# Substitutions in a minibinder against a SpoIIAA-like protein

The target is a SpoIIAA-like protein from Pontibacter.

Target sequence: MILLQNSILRLEYNPATDILQVRYPDLQRYHLSEIRHSLQIMVETIRNYDVRKLMLDARTTSIEIEEEENRQLTLELAGMLSKTRLTKVARVQPSDPEKESRAQRNIEAARKAGILNYEVGTFTTPEEALIWLKA

Starting binder sequence: SRAGLSRRELEEEAEREFAEKEPLFRRLFRRTMAEEDPEERAEGFARIARVAGIDEERLRRLFGEEDEEGFLEFLRELFREIVRLLQ

Here is the predicted structure of the unmutated complex.
Amino acid sequence: MILLQNSILRLEYNPATDILQVRYPDLQRYHLSEIRHSLQIMVETIRNYDVRKLMLDARTTSIEIEEEENRQLTLELAGMLSKTRLTKVARVQPSDPEKESRAQRNIEAARKAGILNYEVGTFTTPEEALIWLKA
Amino acid sequence: SRAGLSRRELEEEAEREFAEKEPLFRRLFRRTMAEEDPEERAEGFARIARVAGIDEERLRRLFGEEDEEGFLEFLRELFREIVRLLQ
């Protein structure tokens, strides 16, 4: 079922598995404030539906902001997600060593900040992510 | 009221909508009733009200209800009531 859809996000929820699937939005500096606002709405929706499992699909996401800006946005999102009842967050991304290295640095920064109170997994396909989220 | 929809069509839509959300209602109810903190339990019923699209006051009768099937039947009747209000 679709919990919310706007120009930035489409929230696809499966009540039987308690999994929310979201395509991670393109990151463009011109639209960062709108992107942040939509991510806040996503987090509010996660709280309202008591969602426990999240898939963020970045396979088609373009990143057109600086690495430091992306790191700060990642920390902001991780902090907002820590105020939900999520237990697992799966990231789905292309098999690309540079993007994987960047994602791992950003995840590790969030972990060192002590804000990750949920498990984070990284995958290259939604099928692998779904198997992990259902476990 | 909705132009062009029969009472039967509205009732079928209400049953379909309830059936789609039923697994969510079961889960939310079970989690809500598992809460020992009264404030957390009240928040659980507030979530159910939001998901069901009804006023929280309408759910107040369910505080203290332990029967999951009775709870689901109550919500099913609320979805049917929307049909009556649209007549």

All structures and outcomes described here are predictions from a structural model and have not been verified by measurement.

## The contact face of helices 1 and 2

The predicted binding outlook for L24M/E40H/R47D is strongly negative, and the model finds no reliable placement for the binder. In the starting design, Leu24 rests against target Tyr13 and Tyr49, and Glu40 grazes target Arg85. Binder Arg47 hydrogen-bonds to the backbone of target Arg47 and lies along target Asn48 and Asp50. An aspartate there could be repelled by Asp50, although the individual effects cannot be separated.

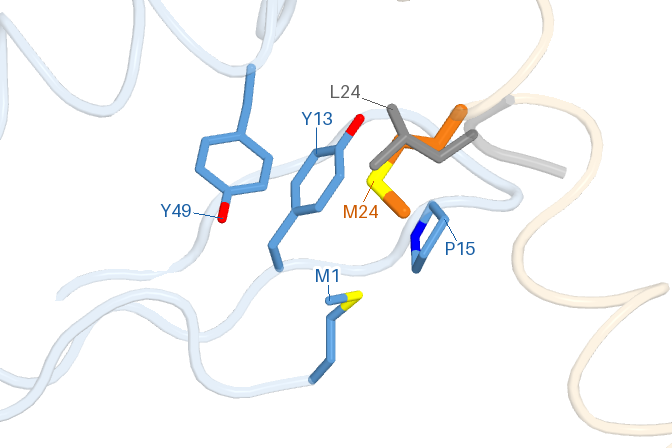
L24M beside target Met1, Tyr13, Pro15 and Tyr49, with the old side chain gray, the new one orange and target residues blue. These views use one predicted model apiece and draw its polar contacts as dashes; the text counts only contacts that most of the models share.

R31Y seems to diminish predicted affinity sharply, leaving the binding mode uncertain. Arg31, on binder helix 1, forms salt bridges with target Asp18 and Asp50, hydrogen-bonds to the Asp50 backbone and leans against target Arg52 despite their like charges. Tyrosine is uncharged and probably cannot satisfy this acidic pair.

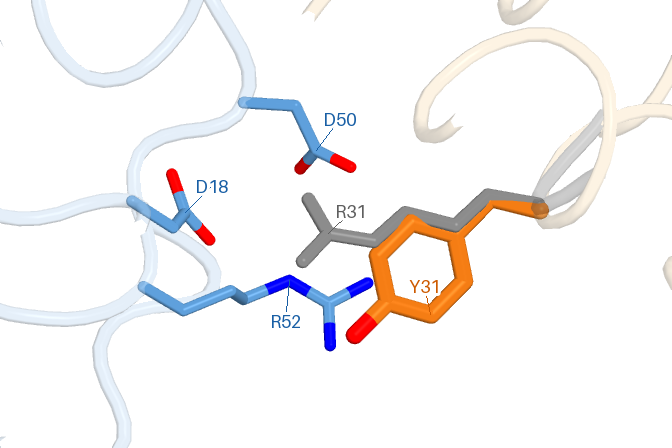
R31Y laid onto the earlier design's pose, with target Asp18, Asp50 and Arg52.

Relative to the current lead, still the starting design, E20A/R31D/V51Y makes the modelled interaction much weaker, with no dependable docked structure. Binder Glu20 only brushes target Pro15, whereas Val51 sits against target Tyr49, where a ring may be too bulky. An acid at position 31, facing the target's aspartates, is a plausible cause but is not isolated here.

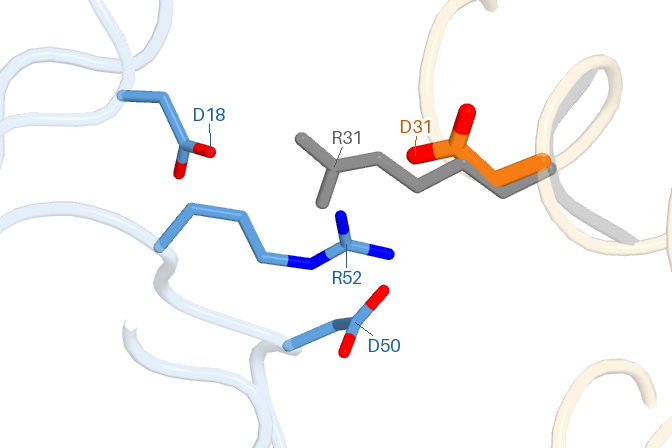
R31D laid onto the earlier design's pose, with target Asp18, Asp50 and Arg52.

E20Y/E35W/E40L makes predicted binding far weaker, and the complex is again poorly defined. Hydrophobic side chains replace the binder's glutamates, including loop residue Glu35, which forms a salt bridge with target Arg85. Removing nearby Glu40 as well may leave that arginine without an acidic partner.

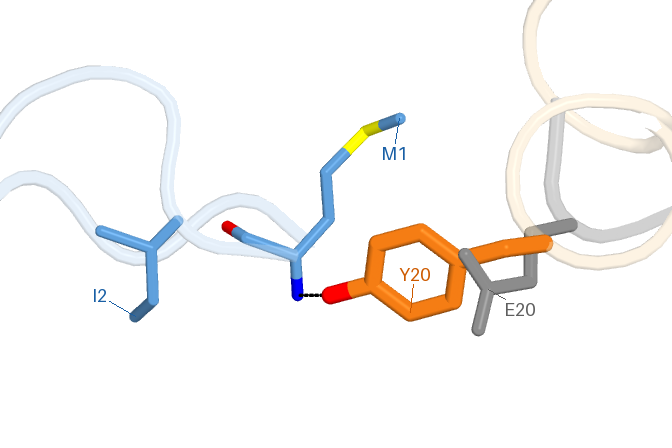
E20Y with target Met1 and Ile2.

## The rim near target Asn48, Pro15 and Met1

The R50N variant, modelled in complex with the target, is seemingly a stronger binder and becomes the current lead. Binder position 50, on helix 2, makes only glancing contact with target Asn48 as either arginine or asparagine. Elsewhere, binder Glu20 settles against target Met1. The local contacts do not explain the gain.

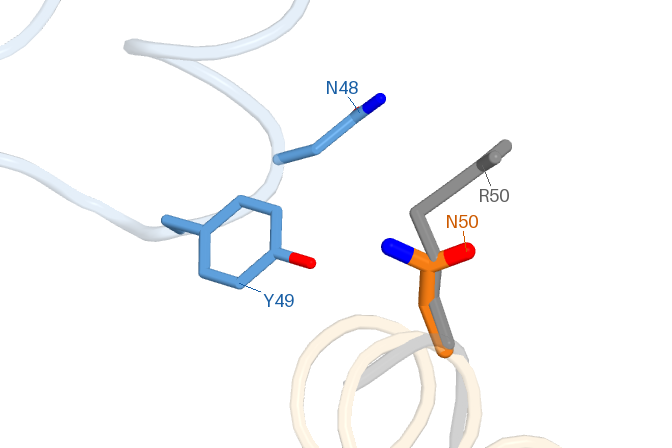
R50N with target Asn48 and Tyr49.

P23V is expected to improve binding and is carried forward. Like proline, valine offers a small nonpolar surface on helix 1 to target Pro15. Binder Arg27 gains a salt bridge to target Asp18, also seen in the starting design, but loses its hydrogen bond to the target Ala16 backbone, and Glu20 slips off Met1. A small shift of the helix may favor the charge pair.

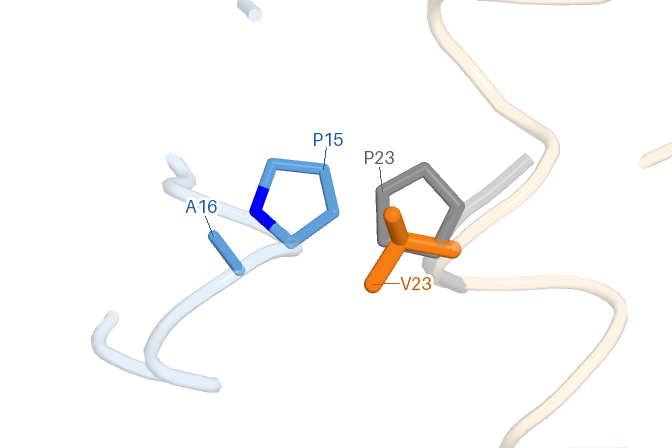
P23V with target Pro15 and Ala16.

For K21I/V23P the predicted outlook is positive, and this candidate takes the lead. Binder Ile21 lies against target Met1 as lysine did, but is entirely nonpolar. The restored Pro23 touches target Ala16 as well as Pro15. Binder Glu20 now rests on Met1 and hydrogen-bonds to its backbone, while a salt bridge between Glu40 and target Arg85 drops out. Closer packing around Met1 may explain the gain, but neither substitution can be credited alone.

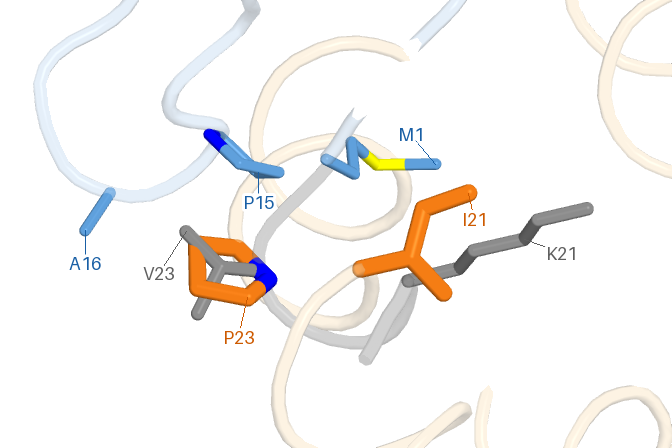
K21I/V23P with target Met1, Pro15 and Ala16.

## The outer surface and helix 2

R8E/E77R seems to leave predicted affinity intact and is not retained. These charge reversals, on binder helices 1 and 4, involve no persistent target contact before or after. Glu20 loses its packing against target Met1 at no apparent cost.

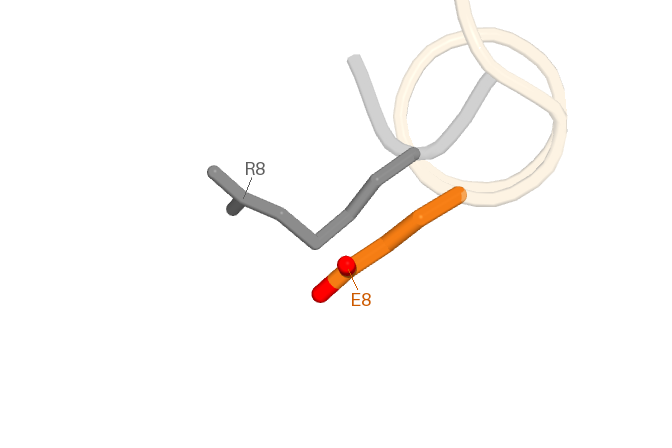
R8E, with no target residue close enough to be drawn.

Relative to the current lead, R47W makes the computed interaction far weaker, and no trustworthy pose remains. Binder Arg47 reaches along target Asn48 and Asp50 to hydrogen-bond with the backbone of target Arg47. A rigid, uncharged indole probably cannot reproduce that fit. The substitution also removes a positive charge near target Arg85, but any relief appears to be outweighed.

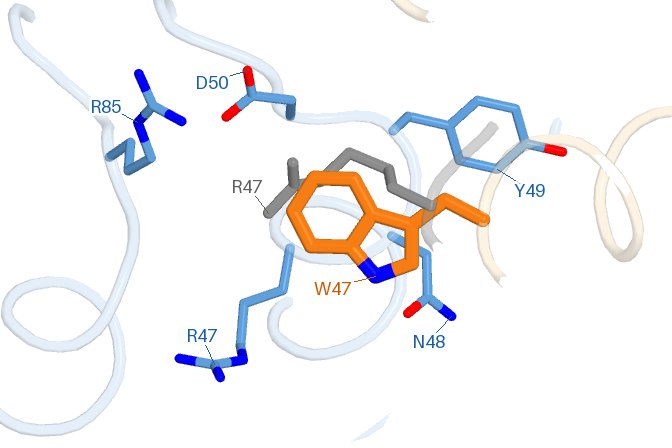
R47W with target Arg47, Asn48, Tyr49, Asp50 and Arg85.

E40D makes predicted binding essentially no different, and the lead is unchanged. Binder Glu40 only skims target Arg85 in this background, and the shorter aspartate has no lasting contact, so there seems little to lose. Glu20 again stops packing on target Met1.

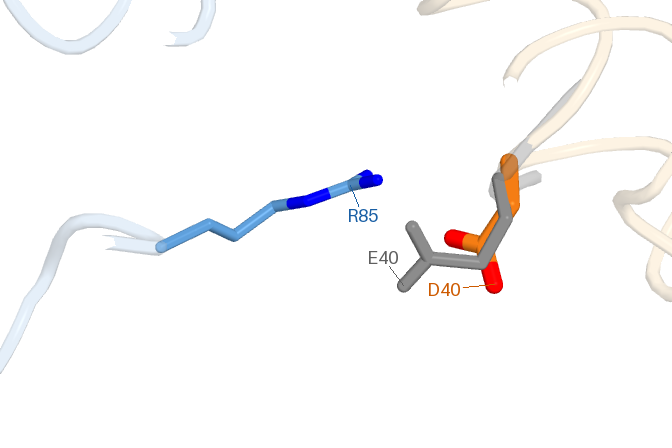
E40D with target Arg85.

The R8E variant, modelled with the target, seemingly binds about as well as the lead and is set aside. Neither side chain at binder position 8 engages the target. The packing of Glu20 on target Met1 lapses here too, which suggests that this contact is marginal.

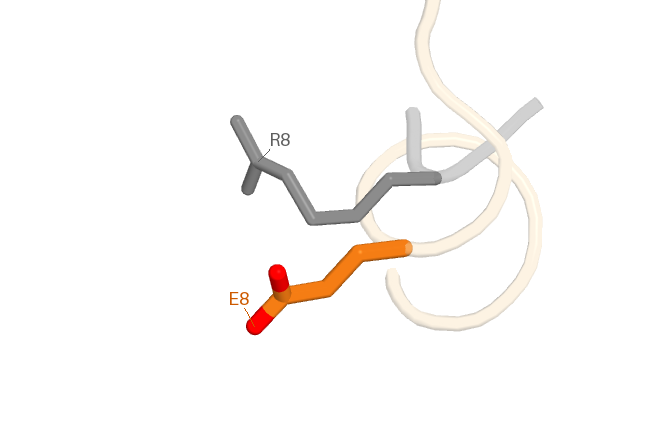
R8E, which has no target residue near enough to show.

## Helix 1 and the supporting scaffold

E11S/I21V/L24H is expected to weaken binding severely, and the model cannot place the binder with confidence. Binder Glu11 has no stable target contact, but Ile21 covers target Met1 and Leu24 meets target Tyr13 and Tyr49. A shorter side chain at 21 and a polar ring at 24 could both erode this hydrophobic patch.

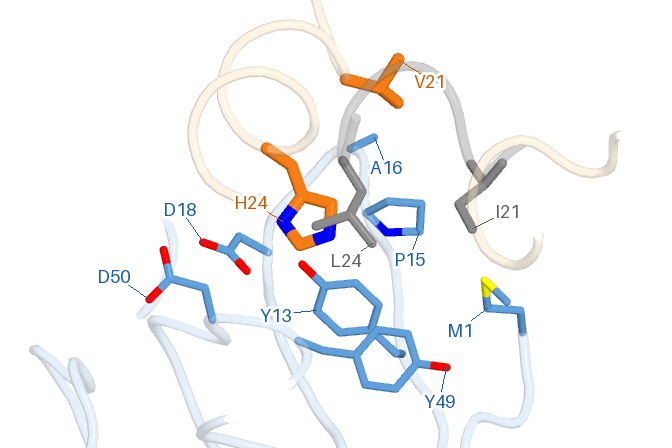
I21V/L24H with target Met1, Tyr13, Pro15, Ala16, Asp18, Tyr49 and Asp50.

The predicted outlook for I21V alone is negative. Valine still touches target Met1, but binder Glu20 loses both its packing on Met1 and its hydrogen bond to that backbone. Isoleucine's extra carbon may help hold the target's N-terminus in place. The decline is smaller than in the preceding candidate, implying that L24H or E11S adds to the damage there.

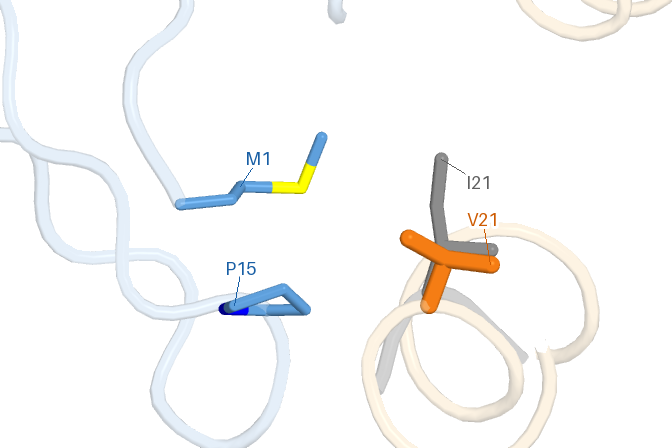
I21V with target Met1 and Pro15.

R8E/F29Y/G64A seems to enhance predicted affinity, and all three substitutions enter the lead. None of these binder positions contacts the target consistently, before or after, and Glu20 loses its packing on target Met1, so the contacts do not account for the gain. R8E alone is neutral in the model, which points toward F29Y, G64A or the combination. Alanine generally favors helices more than glycine does and might stabilize helix 3.

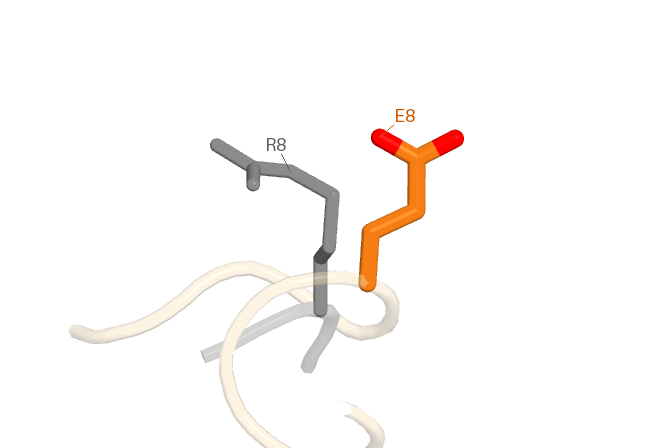
R8E, shown without target residues because none lies close enough.

## The charged patch around target Asp50 and Arg85

Relative to the current lead, R31H makes the modelled interaction much weaker. Histidine hydrogen-bonds to target Asp50 and Arg52, but the salt bridges from binder Arg31 to Asp18 and Asp50 disappear. Together with the tyrosine and aspartate candidates, this suggests that the site needs a long, positively charged side chain and that hydrogen bonding alone is insufficient.

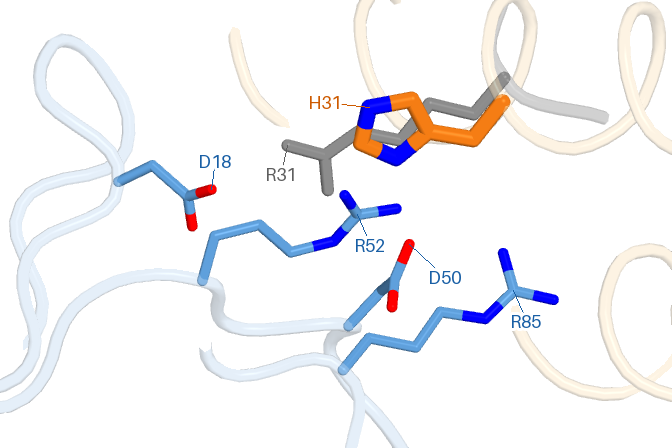
R31H with target Asp18, Asp50, Arg52 and Arg85.

E35K/E40D/R47F makes predicted binding far weaker, with no credible binding mode. In the current lead, binder Glu35 and Glu40 both form salt bridges with target Arg85. Lysine at 35 would face a like charge, and phenylalanine at 47 cannot donate arginine's hydrogen bond to the target backbone. Either could contribute.

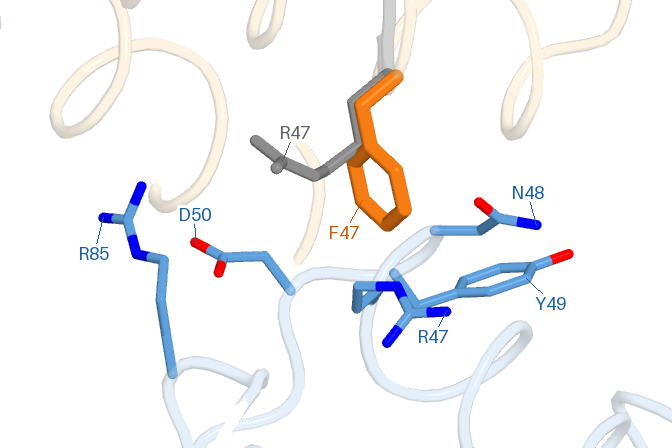
R47F laid onto the earlier design's pose, with target Arg47, Asn48, Tyr49, Asp50 and Arg85.

The E40D variant of this lead is seemingly no different as a binder in the model and is not adopted. Aspartate gives up the salt bridge from binder Glu40 to target Arg85, which therefore appears dispensable, perhaps because Glu35 also serves that arginine. The preceding candidate's loss thus more likely arises from E35K, R47F or both.

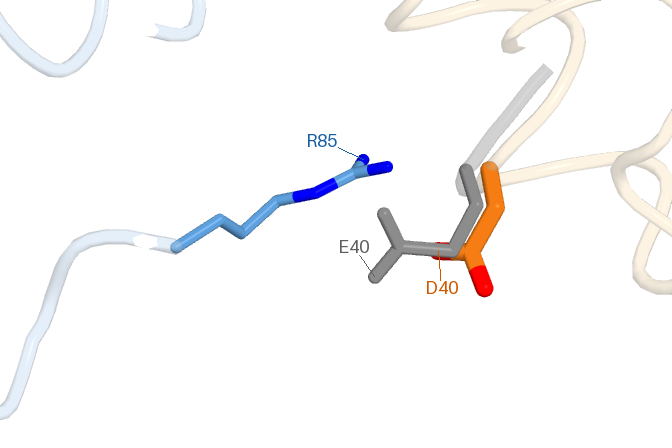
E40D beside target Arg85.

## The interface as a whole

The best design carries R8E/K21I/F29Y/R50N/G64A. It is predicted to bind far better than the starting design, through a confidently modelled interface.

Final binder sequence: SRAGLSREELEEEAEREFAEIEPLFRRLYRRTMAEEDPEERAEGFARIANVAGIDEERLRRLFAEEDEEGFLEFLRELFREIVRLLQ

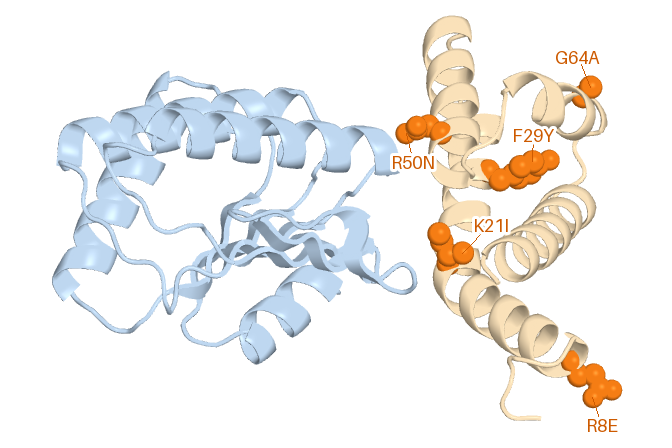
The whole final complex, with the target pale blue, the binder pale orange and side chains that differ from the start as orange spheres.

The predictions most clearly favor arginine at binder position 31, spanning target Asp18 and Asp50, and at position 47, following target Asn48 and Asp50 and bonding to the backbone. Every candidate replacing either fares much worse. Binder Arg27, never varied, also pairs with target Asp18 and hydrogen-bonds to Tyr13 and the Pro15 backbone.

Beside this polar network, the model favors nonpolar packing: isoleucine rather than valine at binder position 21 against target Met1, and proline or valine at 23 near target Pro15 and Ala16. Binder Leu24 and Val51 cover the target's tyrosines, Glu20 bonds to the Met1 backbone and Glu35 pairs with Arg85. These seem worth keeping, although they are altered only in combination. Positions 8 and 40 tolerate the single substitutions tried.

The predictions argue against aromatic or acidic replacements for binder Arg31 and Arg47 and against shortening Ile21. More tentatively, they disfavor a polar residue at 24 and the loss of negative charge opposite target Arg85.